The target was a TetR family transcriptional regulator from Actinomycetota, with this sequence: MPTQARSRERLRRVLDAADELLSHEGPDSFTTTRIAGVAGIPVGSVYHYFPDKSAIVDALALRYWSDFEDLVAAAAESDERDPLPDPVGEVLEALAAGFRARPGFLALWYGGLRSERVRDATRPTRAAIARSIERILEVHWPDADETSRMTAAQMLVLAGDGLLREAFRIDPDGDQRLLDESKLMLSAYMDERLG

The starting binder was a nanobody, with this sequence: DVQLVESGGGVVQPGGSLRLSCVASGYTDSIYLIGWYRQAPGKEREKVAHIALGDRLSYADSAKGRFTISRDESKNTVYLQMNSLRPEDTAAYYCRAFILSTFRDYWGQGTLVTVSS

Structure prediction before any mutation:
């Protein structure tokens, strides 16, 4: 086996172990030694890739954001094939399902583990999410100009991020009242802005 | 540090094909993603395709169905097979790798693709 394939498998196992620990134990028990134990690899191998736990958290955050990019892209592809009457709700429910499937992300997001360098590193991912949302908006508001649709998509990303974080801070399954109000508020905005 | 060297660019007619290669060398043990970006004159650099950790593939809308990214583990090389090329694919194509151990991007020097009649 080439060394590169072996290294990628070890990296994946480290991130899976970190996700497992954050999902079940939260940030306070999150150590490189615990991660190595769960991953089934020597702690020296973890240090080969990551100087400290903060680096592991940052890499895991990248993976969570990649997951959300994929979720929104899949929603856009599905909507293009079979448009649903509530495109804003479709996006928010896809992301909410993603949050429910990823308790480690919720722990990272509210455990104070986010770093400023993750913000810079995830900028292309957030832009890709906005572009996928714009694809959905084009299906439903084809006569609006592209600049208006992209602005609205960017607003959905910004506002949706805050609203979803709060809904899941209140309730690990997502506070249903806040989720429903978010859909209402953002749908009304889309109708006003693009309609 | 990681070094990325692209090759395979050239001049082709519309409808033609090219295969770009990116050879990665140096410390490549912690690559999170590796792939291709392009920049046409006067335009912003844009993603074409990448392979991220877990063999997760991502393609720009303009590349879907025409371009295929792949990896040859034995040569530490990532390929971009470009089919059905169009004049708007004319650009400098850059290899990008994001490395987890440094949390930084690394870029190649680029290879030029020209699609013209």
């Amino acid at each position: 086996m080439p060394t590169q394939a072996r290294s990628r498998e070890r990296l994946r196992r480290v991130l899976d172990a970190a996700d497992e620990l954050l999902s079940h134990e939260g940030p306070d028990s999150f150590t490189t030694t615990r991660i190595a134990g769960v991953a089934g690899i020597p702690v020296g191998s973890v240090y080969h890739y990551f100087p400290d736990k903060s680096a592991i958290v940052d890499a895991l955050a990248l993976r969570y954001w990649s997951d959300f990019e994929d979720l929104v892209a899949a929603a856009a592809e599905s909507d293009e094939r079979d448009p649903l009457p509530d495109p804003v709700g479709e996006v928010l429910e896809a992301l909410a399902a993603g949050f429910r499937a990823r308790p480690g992300f919720l722990a990272l997001w509210y455990g104070g583990l986010r770093s400023e360098r993750v913000r810079d590193a995830t900028r292309p991912t957030r832009a890709a999410i906005a572009r996928s949302i714009e694809r959905i908006l084009e299906v439903h508001w084809p006569d609006a100009d592209e600049t208006s649709r992209m602005t609205a998509a960017q607003m959905l990303v910004l506002a949706g991020d805050g609203l979803l974080r709060e809904a899941f801070r209140i309730d690990p399954d997502g506070d249903q009242r806040l989720l429903d109000e978010s859909k209402l508020m953002l749908s009304a905005y889309m109708d006003e802005r693009l309609g | 540090d990681v070094q990325l060297v692209e090759s395979g660019g050239g001049v082709v007619q519309p409808g033609g094909s090219l295969r770009l290669s990116c050879v990665a060398s140096g410390y490549t043990d912690s690559i999170y993603l590796i792939g291709w970006y392009r920049q046409a004159p006067g335009k912003e650099r844009e993603k074409v395709a990448h392979i991220a950790l877990g063999d997760r593939l991502s393609y720009a809308d303009s590349a879907k169905g025409r371009f295929t990214i792949s990896r040859d583990e034995s040569k530490n090389t990532v390929y971009l097979q470009m089919n059905s090329l169009r004049p708007e694919d004319t650009a400098a194509y850059y290899c990008r790798a994001f490395i987890l151990s440094t949390f930084r991007d690394y870029w190649g020097q680029g290879t030029l693709v020209t699609v013209s009649s």

Let's begin with the site, which was mostly helical. A nonpolar patch, including the target's Leu11, Phe50, Ala59, Leu62 and Val118, met the binder's third binding loop, CDR3. The binder's CDR1 lay against target Gln4, His48 and Tyr49, while CDR2 and the framework reached charged target residues such as Arg8, Asp67, Glu69 and Arg135.

Every structure and every verdict on binding here was computed, not measured. Residues are numbered sequentially along each chain, with no antibody numbering scheme. All substitutions were in the binder, and each variant was built from and compared with the best design so far, which I'll call the incumbent.

## Variant 1

We begin with Tyr32→Leu in CDR1, plus Asp55→Gly and Ser58→Tyr in CDR2. Tyr32 had rested against target Leu62 and hydrogen-bonded to Ser66, while the other two only grazed target Arg8 and Glu69, respectively.

This was a far poorer predicted binder, and the starting design stayed. The variant could not be placed reliably on the target, so there were no new contacts to tell us which substitution hurt.

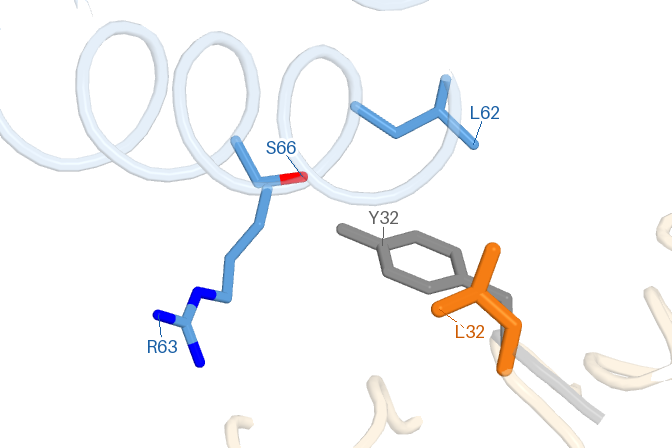
Tyr32→Leu near target Leu62, Arg63 and Ser66, with the old side chain gray, the new one orange and target residues blue. In every panel, a dashed line is a polar contact in that particular model; the text goes by what most predictions agree on, which may be fewer bonds.

## Variant 2

Next came Asp29→Leu and Ser30→Ile in CDR1. Asp29 had hydrogen-bonded to target His48 and leaned on Tyr49; Ser30 had brushed target Leu11 and Tyr49.

The pair was predicted to weaken binding. Ile30 settled against target Tyr49, but Leu29 found no lasting partner, and binder Leu53 lost target Arg8. Perhaps a greasy side chain at 29 suited this partly polar edge less well than an acid.

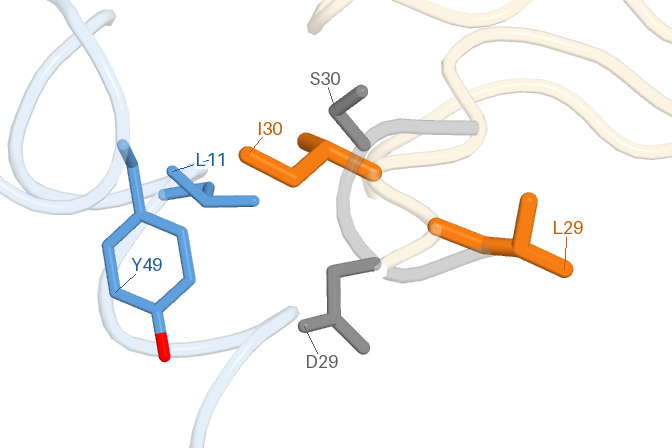
Asp29→Leu and Ser30→Ile beside target Leu11 and Tyr49.

## Variant 3

This variant combined Thr28→Tyr, Ile31→Trp and Tyr32→Asn in CDR1. Thr28 had hydrogen-bonded to target Gln4, Ile31 had skimmed target Leu11, and Tyr32 had met target Leu62 and Ser66.

Predicted binding was much weaker, with no dependable model of the complex. Two new aromatic side chains may have crowded the loop, though that is only a guess.

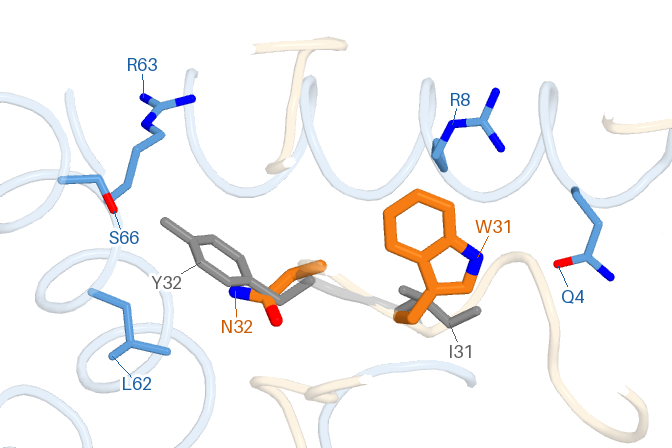
Tyr32→Asn and Ile31→Trp with target Gln4, Arg8, Leu62, Arg63 and Ser66.

## Variant 4

Here Leu33→His in CDR1 joined Ser101→Thr and Asp105→Asn in CDR3. Ser101 had lightly touched target Tyr49, and the others had no consistent contact.

The result was a far poorer predicted binder that could not be positioned with confidence. The old contacts don't explain this; possibly one of these residues helped hold the loops in shape.

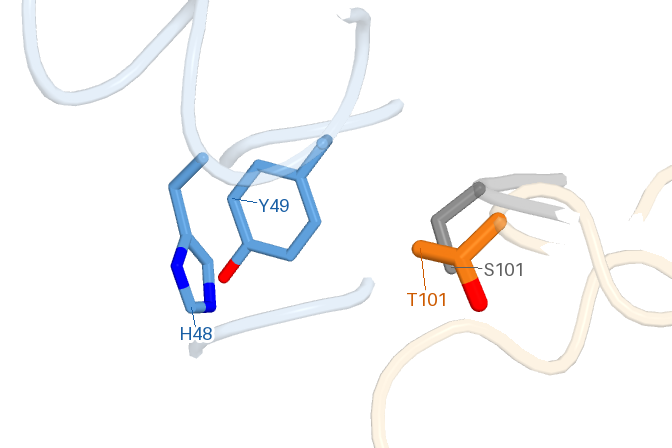
Ser101→Thr near target His48 and Tyr49.

## Variant 5

Now consider Ser30→Pro in CDR1 with Phe103→Trp in CDR3. Ser30 had scarcely reached target Leu11 and Tyr49, whereas Phe103 had nestled among target Asp58, Leu62, Arg117, Val118 and Ala121.

This was a better predicted binder, and it became the incumbent. Trp103 kept the same neighbours, and Pro30 lay against target Ser7, Arg8 and Tyr49. Binder Tyr27 and the backbone of Asp29 picked up target Gln4, and binder Leu53 reached target Arg12, although binder Tyr32 gave up its packing and hydrogen bond.

Proline restricts the backbone and may have steadied CDR1, while tryptophan's larger ring may have filled its site more fully. We can't divide the credit between them.

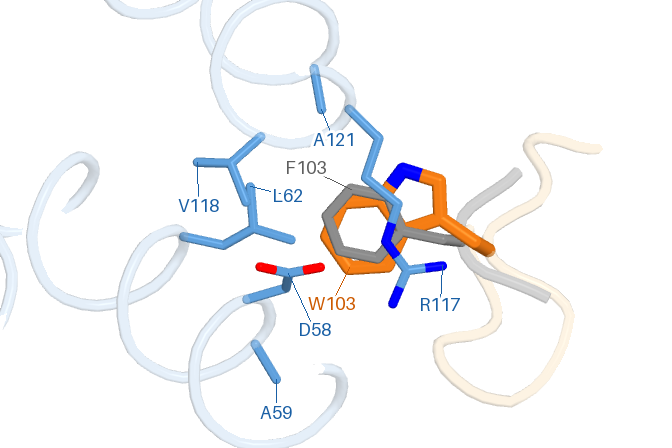
Phe103→Trp among target Asp58, Ala59, Leu62, Arg117, Val118 and Ala121.

## Variant 6

Asp29→Gly, Pro30→Leu and Ile31→Tyr rewrote the middle of CDR1. The backbones at 29 and 31 had hydrogen-bonded to target Gln4, Asp29 also to target His48, and Pro30 had touched target Ser7, Arg8 and Tyr49.

Together they were predicted to weaken binding greatly, leaving no trustworthy placement. Adding glycine while removing proline plausibly loosened a loop whose backbone was itself part of the interface.

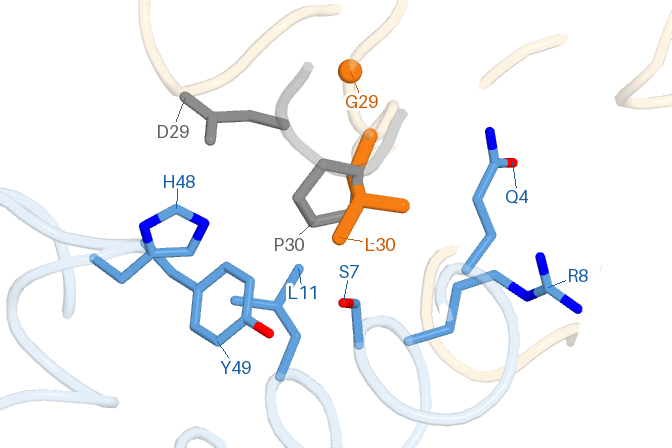
Pro30→Leu and Asp29→Gly with target Gln4, Ser7, Arg8, Leu11, His48 and Tyr49.

## Variant 7

Tyr27→Trp changed a CDR1 residue that, in the incumbent, rested on target Gln4.

The substitution was predicted to strengthen binding and was carried forward. Trp27 itself only grazed Gln4, but binder Ile31 now packed against that residue, while binder Phe98 eased away from target Leu62. The benefit may have been indirect, through the seating of CDR1, since the new ring's own contacts don't account for it.

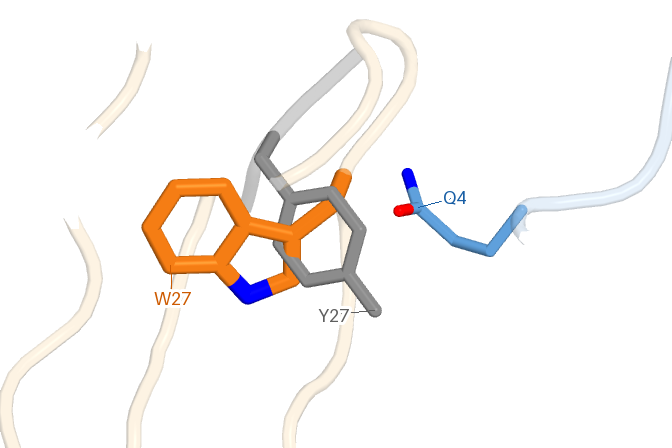
Tyr27→Trp beside target Gln4.

## Variant 8

The next pair was Tyr32→Phe in CDR1 and Tyr59→Pro in CDR2. By now Tyr32 only brushed target Leu62 and Arg63, and Tyr59 had no regular partner.

The variant was a poorer predicted binder. Phe32 packed against both target residues, Pro59 skimmed target Glu77, and binder Glu46 gained a salt bridge to target Arg131. However, binder Asp29 and Arg56 lost their hydrogen bonds to target His48 and Ser66, respectively. Proline may have distorted the backbone near Arg56, outweighing the added contacts.

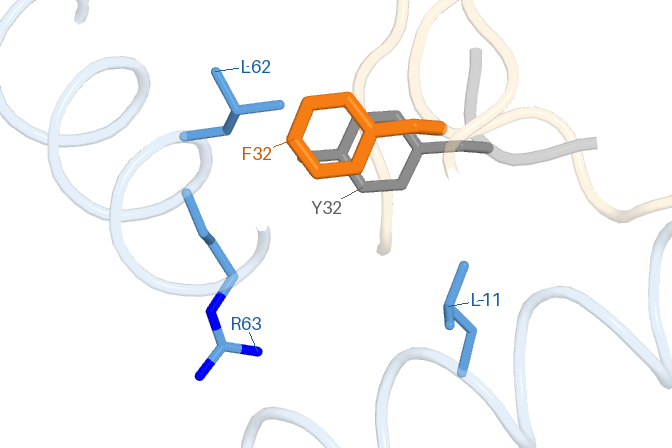
Tyr32→Phe near target Leu11, Leu62 and Arg63.

## Variant 9

Thr28→Asp in CDR1 came with Ser101→His in CDR3. Thr28 no longer had a stable contact, and Ser101 lay against target Tyr49.

Predicted binding weakened. His101 stayed on Tyr49, Asp28 just reached target His48, and binder Asp29 lost its hydrogen bond to that histidine. The adjacent acids at 28 and 29 may have repelled each other and unsettled the loop.

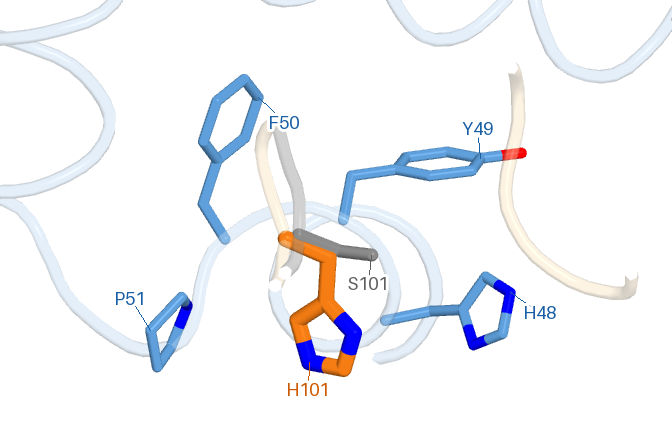
Ser101→His with target His48, Tyr49, Phe50 and Pro51.

## Variant 10

This variant carried Pro30→Ser and Trp103→Met. Pro30 had sat against target Ser7, Arg8, Leu11 and Tyr49, and Trp103 against target Asp58, Leu62, Arg117, Val118 and Ala121.

It was a much poorer predicted binder, and it shifted on the target. Met103 lacked the contacts with Leu62 and Ala121. Binder Tyr32 engaged target Leu62 and Arg63, but CDR1 lost its hydrogen bonds to target Gln4 and His48. Flexible residues probably located the loops less precisely than the rings had.

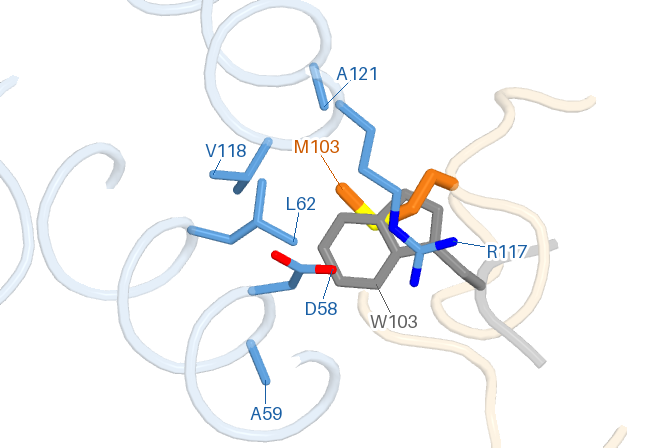
Trp103→Met among target Asp58, Leu62, Arg117, Val118 and Ala121.

## Variant 11

Ile31→Gln, Arg56→Lys and Trp103→Ile altered all three loops. Ile31 had held target Gln4; Arg56 had met target Ser66 and formed salt bridges with Asp67 and Asp70; Trp103 had occupied its site by target Leu62 and Val118.

The combination was predicted to weaken binding sharply, and no reliable arrangement emerged. Lysine kept the charge but offered fewer hydrogen-bond donors, and isoleucine lacked tryptophan's broad face. Either could have mattered, as could the new polarity at 31.

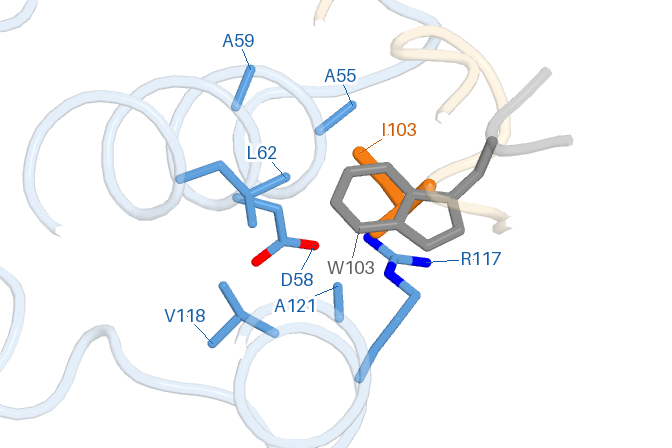
Trp103→Ile with target Ala55, Asp58, Leu62, Arg117 and Val118.

## Variant 12

Pro30→Ser and Trp103→Phe restored two starting residues while keeping Trp27. The proline had touched target Ser7, Arg8, Leu11 and Tyr49, and the tryptophan the patch around target Leu62 and Val118.

This was a far poorer predicted binder. Phe103 kept the same partners, but Ser30 merely brushed Leu11, and binder residues 29 and 31 lost their backbone bonds to target Gln4. Binder Tyr32 regained its original contacts. That fits the idea that proline organised CDR1, though again position 103 changed too.

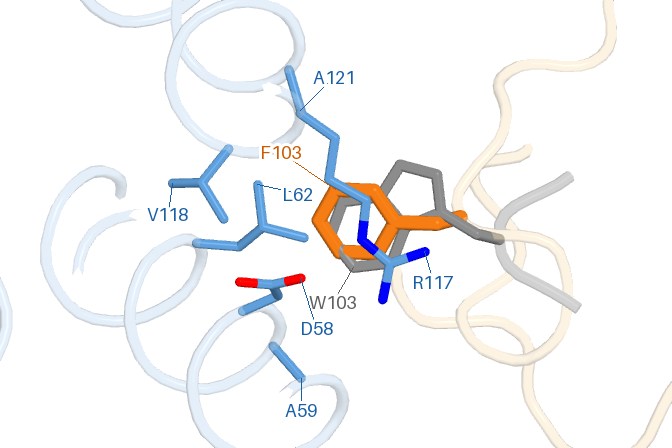
Trp103→Phe among target Asp58, Leu62, Arg117, Val118 and Ala121.

## Variant 13

Pro30→Ser and Trp103→Phe appeared again, now with Leu33→Phe. The first two had the contacts I just described, while Leu33 had no persistent contact with the target.

Predicted binding was much weaker than the incumbent's, and this time there was no convincing placement. The extra bulk at 33 may have further disturbed the binder's own packing.

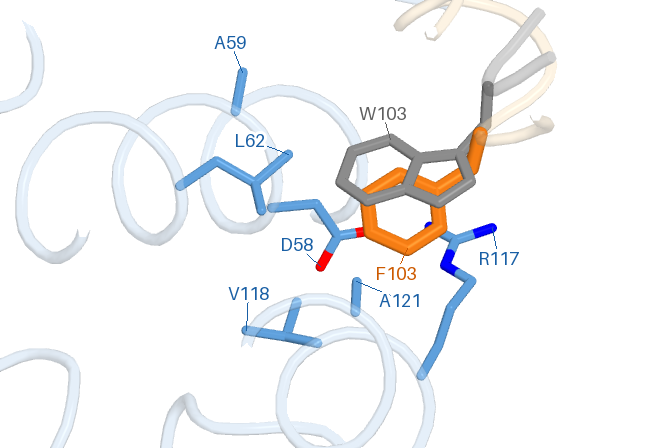
Trp103→Phe beside target Asp58, Ala59, Leu62, Arg117 and Val118.

## Variant 14

Leu100→Asp changed a single CDR3 residue, which had been tucked against target Leu11, Phe50 and Ala59.

That alone was predicted to weaken binding greatly, and the complex could not be modelled confidently. The likely reason is that a carboxylate would have to shed water among nonpolar side chains offering nothing in return.

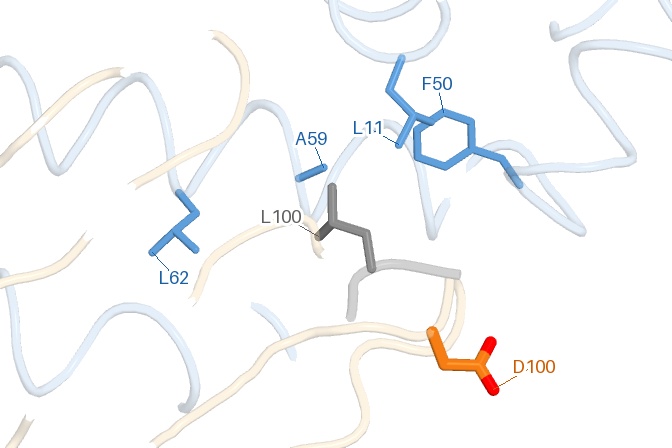
Leu100→Asp with target Leu11, Phe50, Ala59 and Leu62.

## Variant 15

Also in CDR3, Phe98→Glu replaced a ring that by now made only glancing contact with target Leu62.

The variant was a far poorer predicted binder, with no credible position on the target. So faint a contact hardly explains that. The ring may have supported CDR3, or a charge may have been unwelcome beside the nonpolar patch.

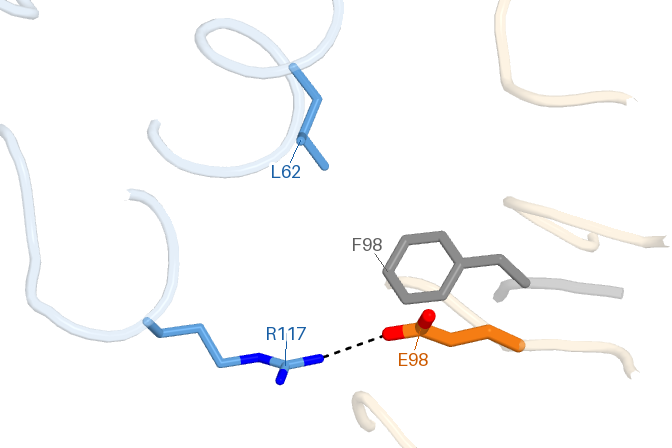
Phe98→Glu near target Leu62 and Arg117.

## Variant 16

Asp29→Glu, Leu53→Val and Leu100→Ile put one substitution in each loop. Asp29 had hydrogen-bonded to target Gln4 and His48. Leu53 had lain against target Arg8, Leu11 and Arg12, and Leu100 against target Leu11, Phe50 and Ala59.

This was a better predicted binder and took over as incumbent. Glu29 kept the backbone bond to Gln4 but not the bond to His48, Val53 kept the same neighbours, and Ile100 retained Phe50 and Ala59. Binder Arg56 traded target Ser66 and Asp70 for packing against the like-charged Arg63, and binder Arg71 leaned on target Arg8.

These contacts don't readily explain the gain. Valine and isoleucine branch close to the backbone and may have fitted more snugly, but none of the three substitutions was tested alone.

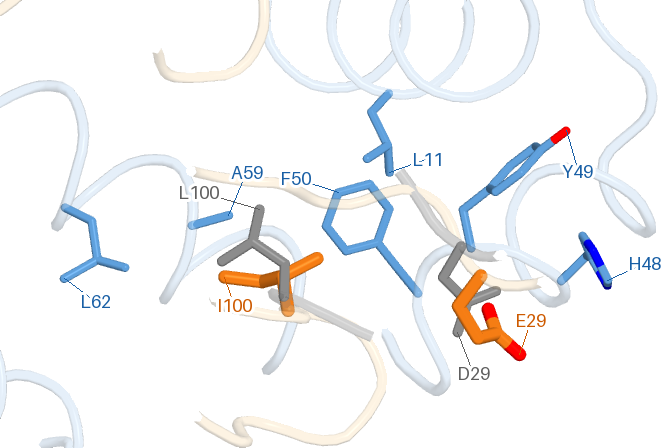
Leu100→Ile and Asp29→Glu with target Leu11, His48, Tyr49, Phe50, Ala59 and Leu62.

## Variant 17

Ile100→Phe and Trp103→Asn both fell in CDR3. Ile100 had touched target Phe50 and Ala59, and Trp103 had touched target Asp58, Leu62, Arg117 and Val118.

The pair was predicted to weaken binding severely, and the placement became uncertain. Phenylalanine may have been too bulky for one site, or asparagine too small and polar for the other.

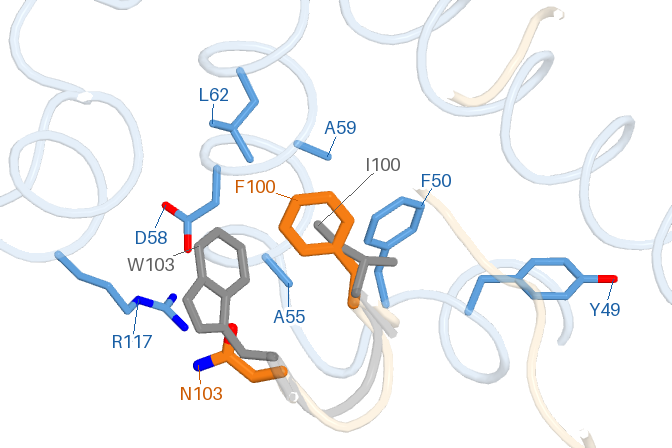
Ile100→Phe and Trp103→Asn with target Phe50, Asp58, Ala59, Leu62 and Arg117.

## Variant 18

Here the substitutions were Ile31→Leu and Ile100→Met. Ile31 had held target Gln4 through packing and a backbone hydrogen bond, while Ile100 had rested on target Phe50 and Ala59.

The outcome was a much poorer predicted binder, without a dependable complex, so the incumbent stood. Both replacements were hydrophobic and similar in size to isoleucine, suggesting that shape mattered at one or both positions.

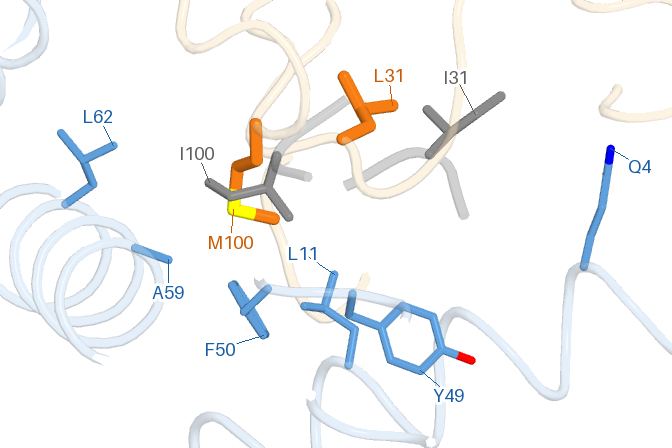
Ile100→Met and Ile31→Leu with target Gln4, Leu11, Tyr49, Phe50, Ala59 and Leu62.

## The design and its lessons

The best design overall was variant 16, a far better predicted binder than the start. It carried Tyr27→Trp, Asp29→Glu, Ser30→Pro, Leu53→Val, Leu100→Ile and Phe103→Trp, and its interface was modelled with confidence.

Its sequence was: DVQLVESGGGVVQPGGSLRLSCVASGWTEPIYLIGWYRQAPGKEREKVAHIAVGDRLSYADSAKGRFTISRDESKNTVYLQMNSLRPEDTAAYYCRAFIISTWRDYWGQGTLVTVSS

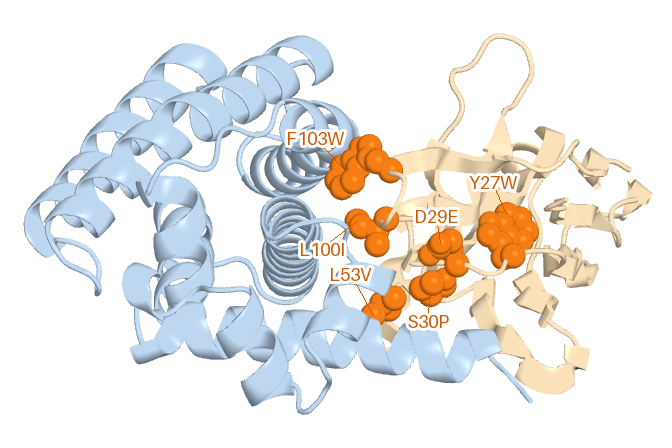
The whole final complex, with the target pale blue, the binder pale orange and side chains that differ from the start as orange spheres.

So what did this target want? In CDR3, the predictions favored a branched aliphatic residue at 100, against target Phe50 and Ala59, and tryptophan at 103, against target Asp58, Leu62, Arg117 and Val118. In CDR1, they favored tryptophan at 27, an acid at 29, proline at 30 and isoleucine at 31, with the backbone bonded to target Gln4. Among the retained substitutions, only Trp27 was tested by itself.

Around that core, binder Val53 supplied a compact nonpolar contact with target Arg8, Leu11 and Arg12. Binder Lys47, Arg56, Asp61, Lys64 and Glu73 formed modelled salt bridges with target Glu69, Asp67, Arg135, Glu77 and Arg8, respectively, though their individual value went untested.

The predictions argued most directly against an acid at binder position 98 or 100. They also disfavored every combination that removed Pro30 or Trp103, or replaced Ile31, Tyr32 or Leu33. What they favored, then, was a closely fitting nonpolar centre with charged partners around it, and caution even with loop residues that hardly reached the target.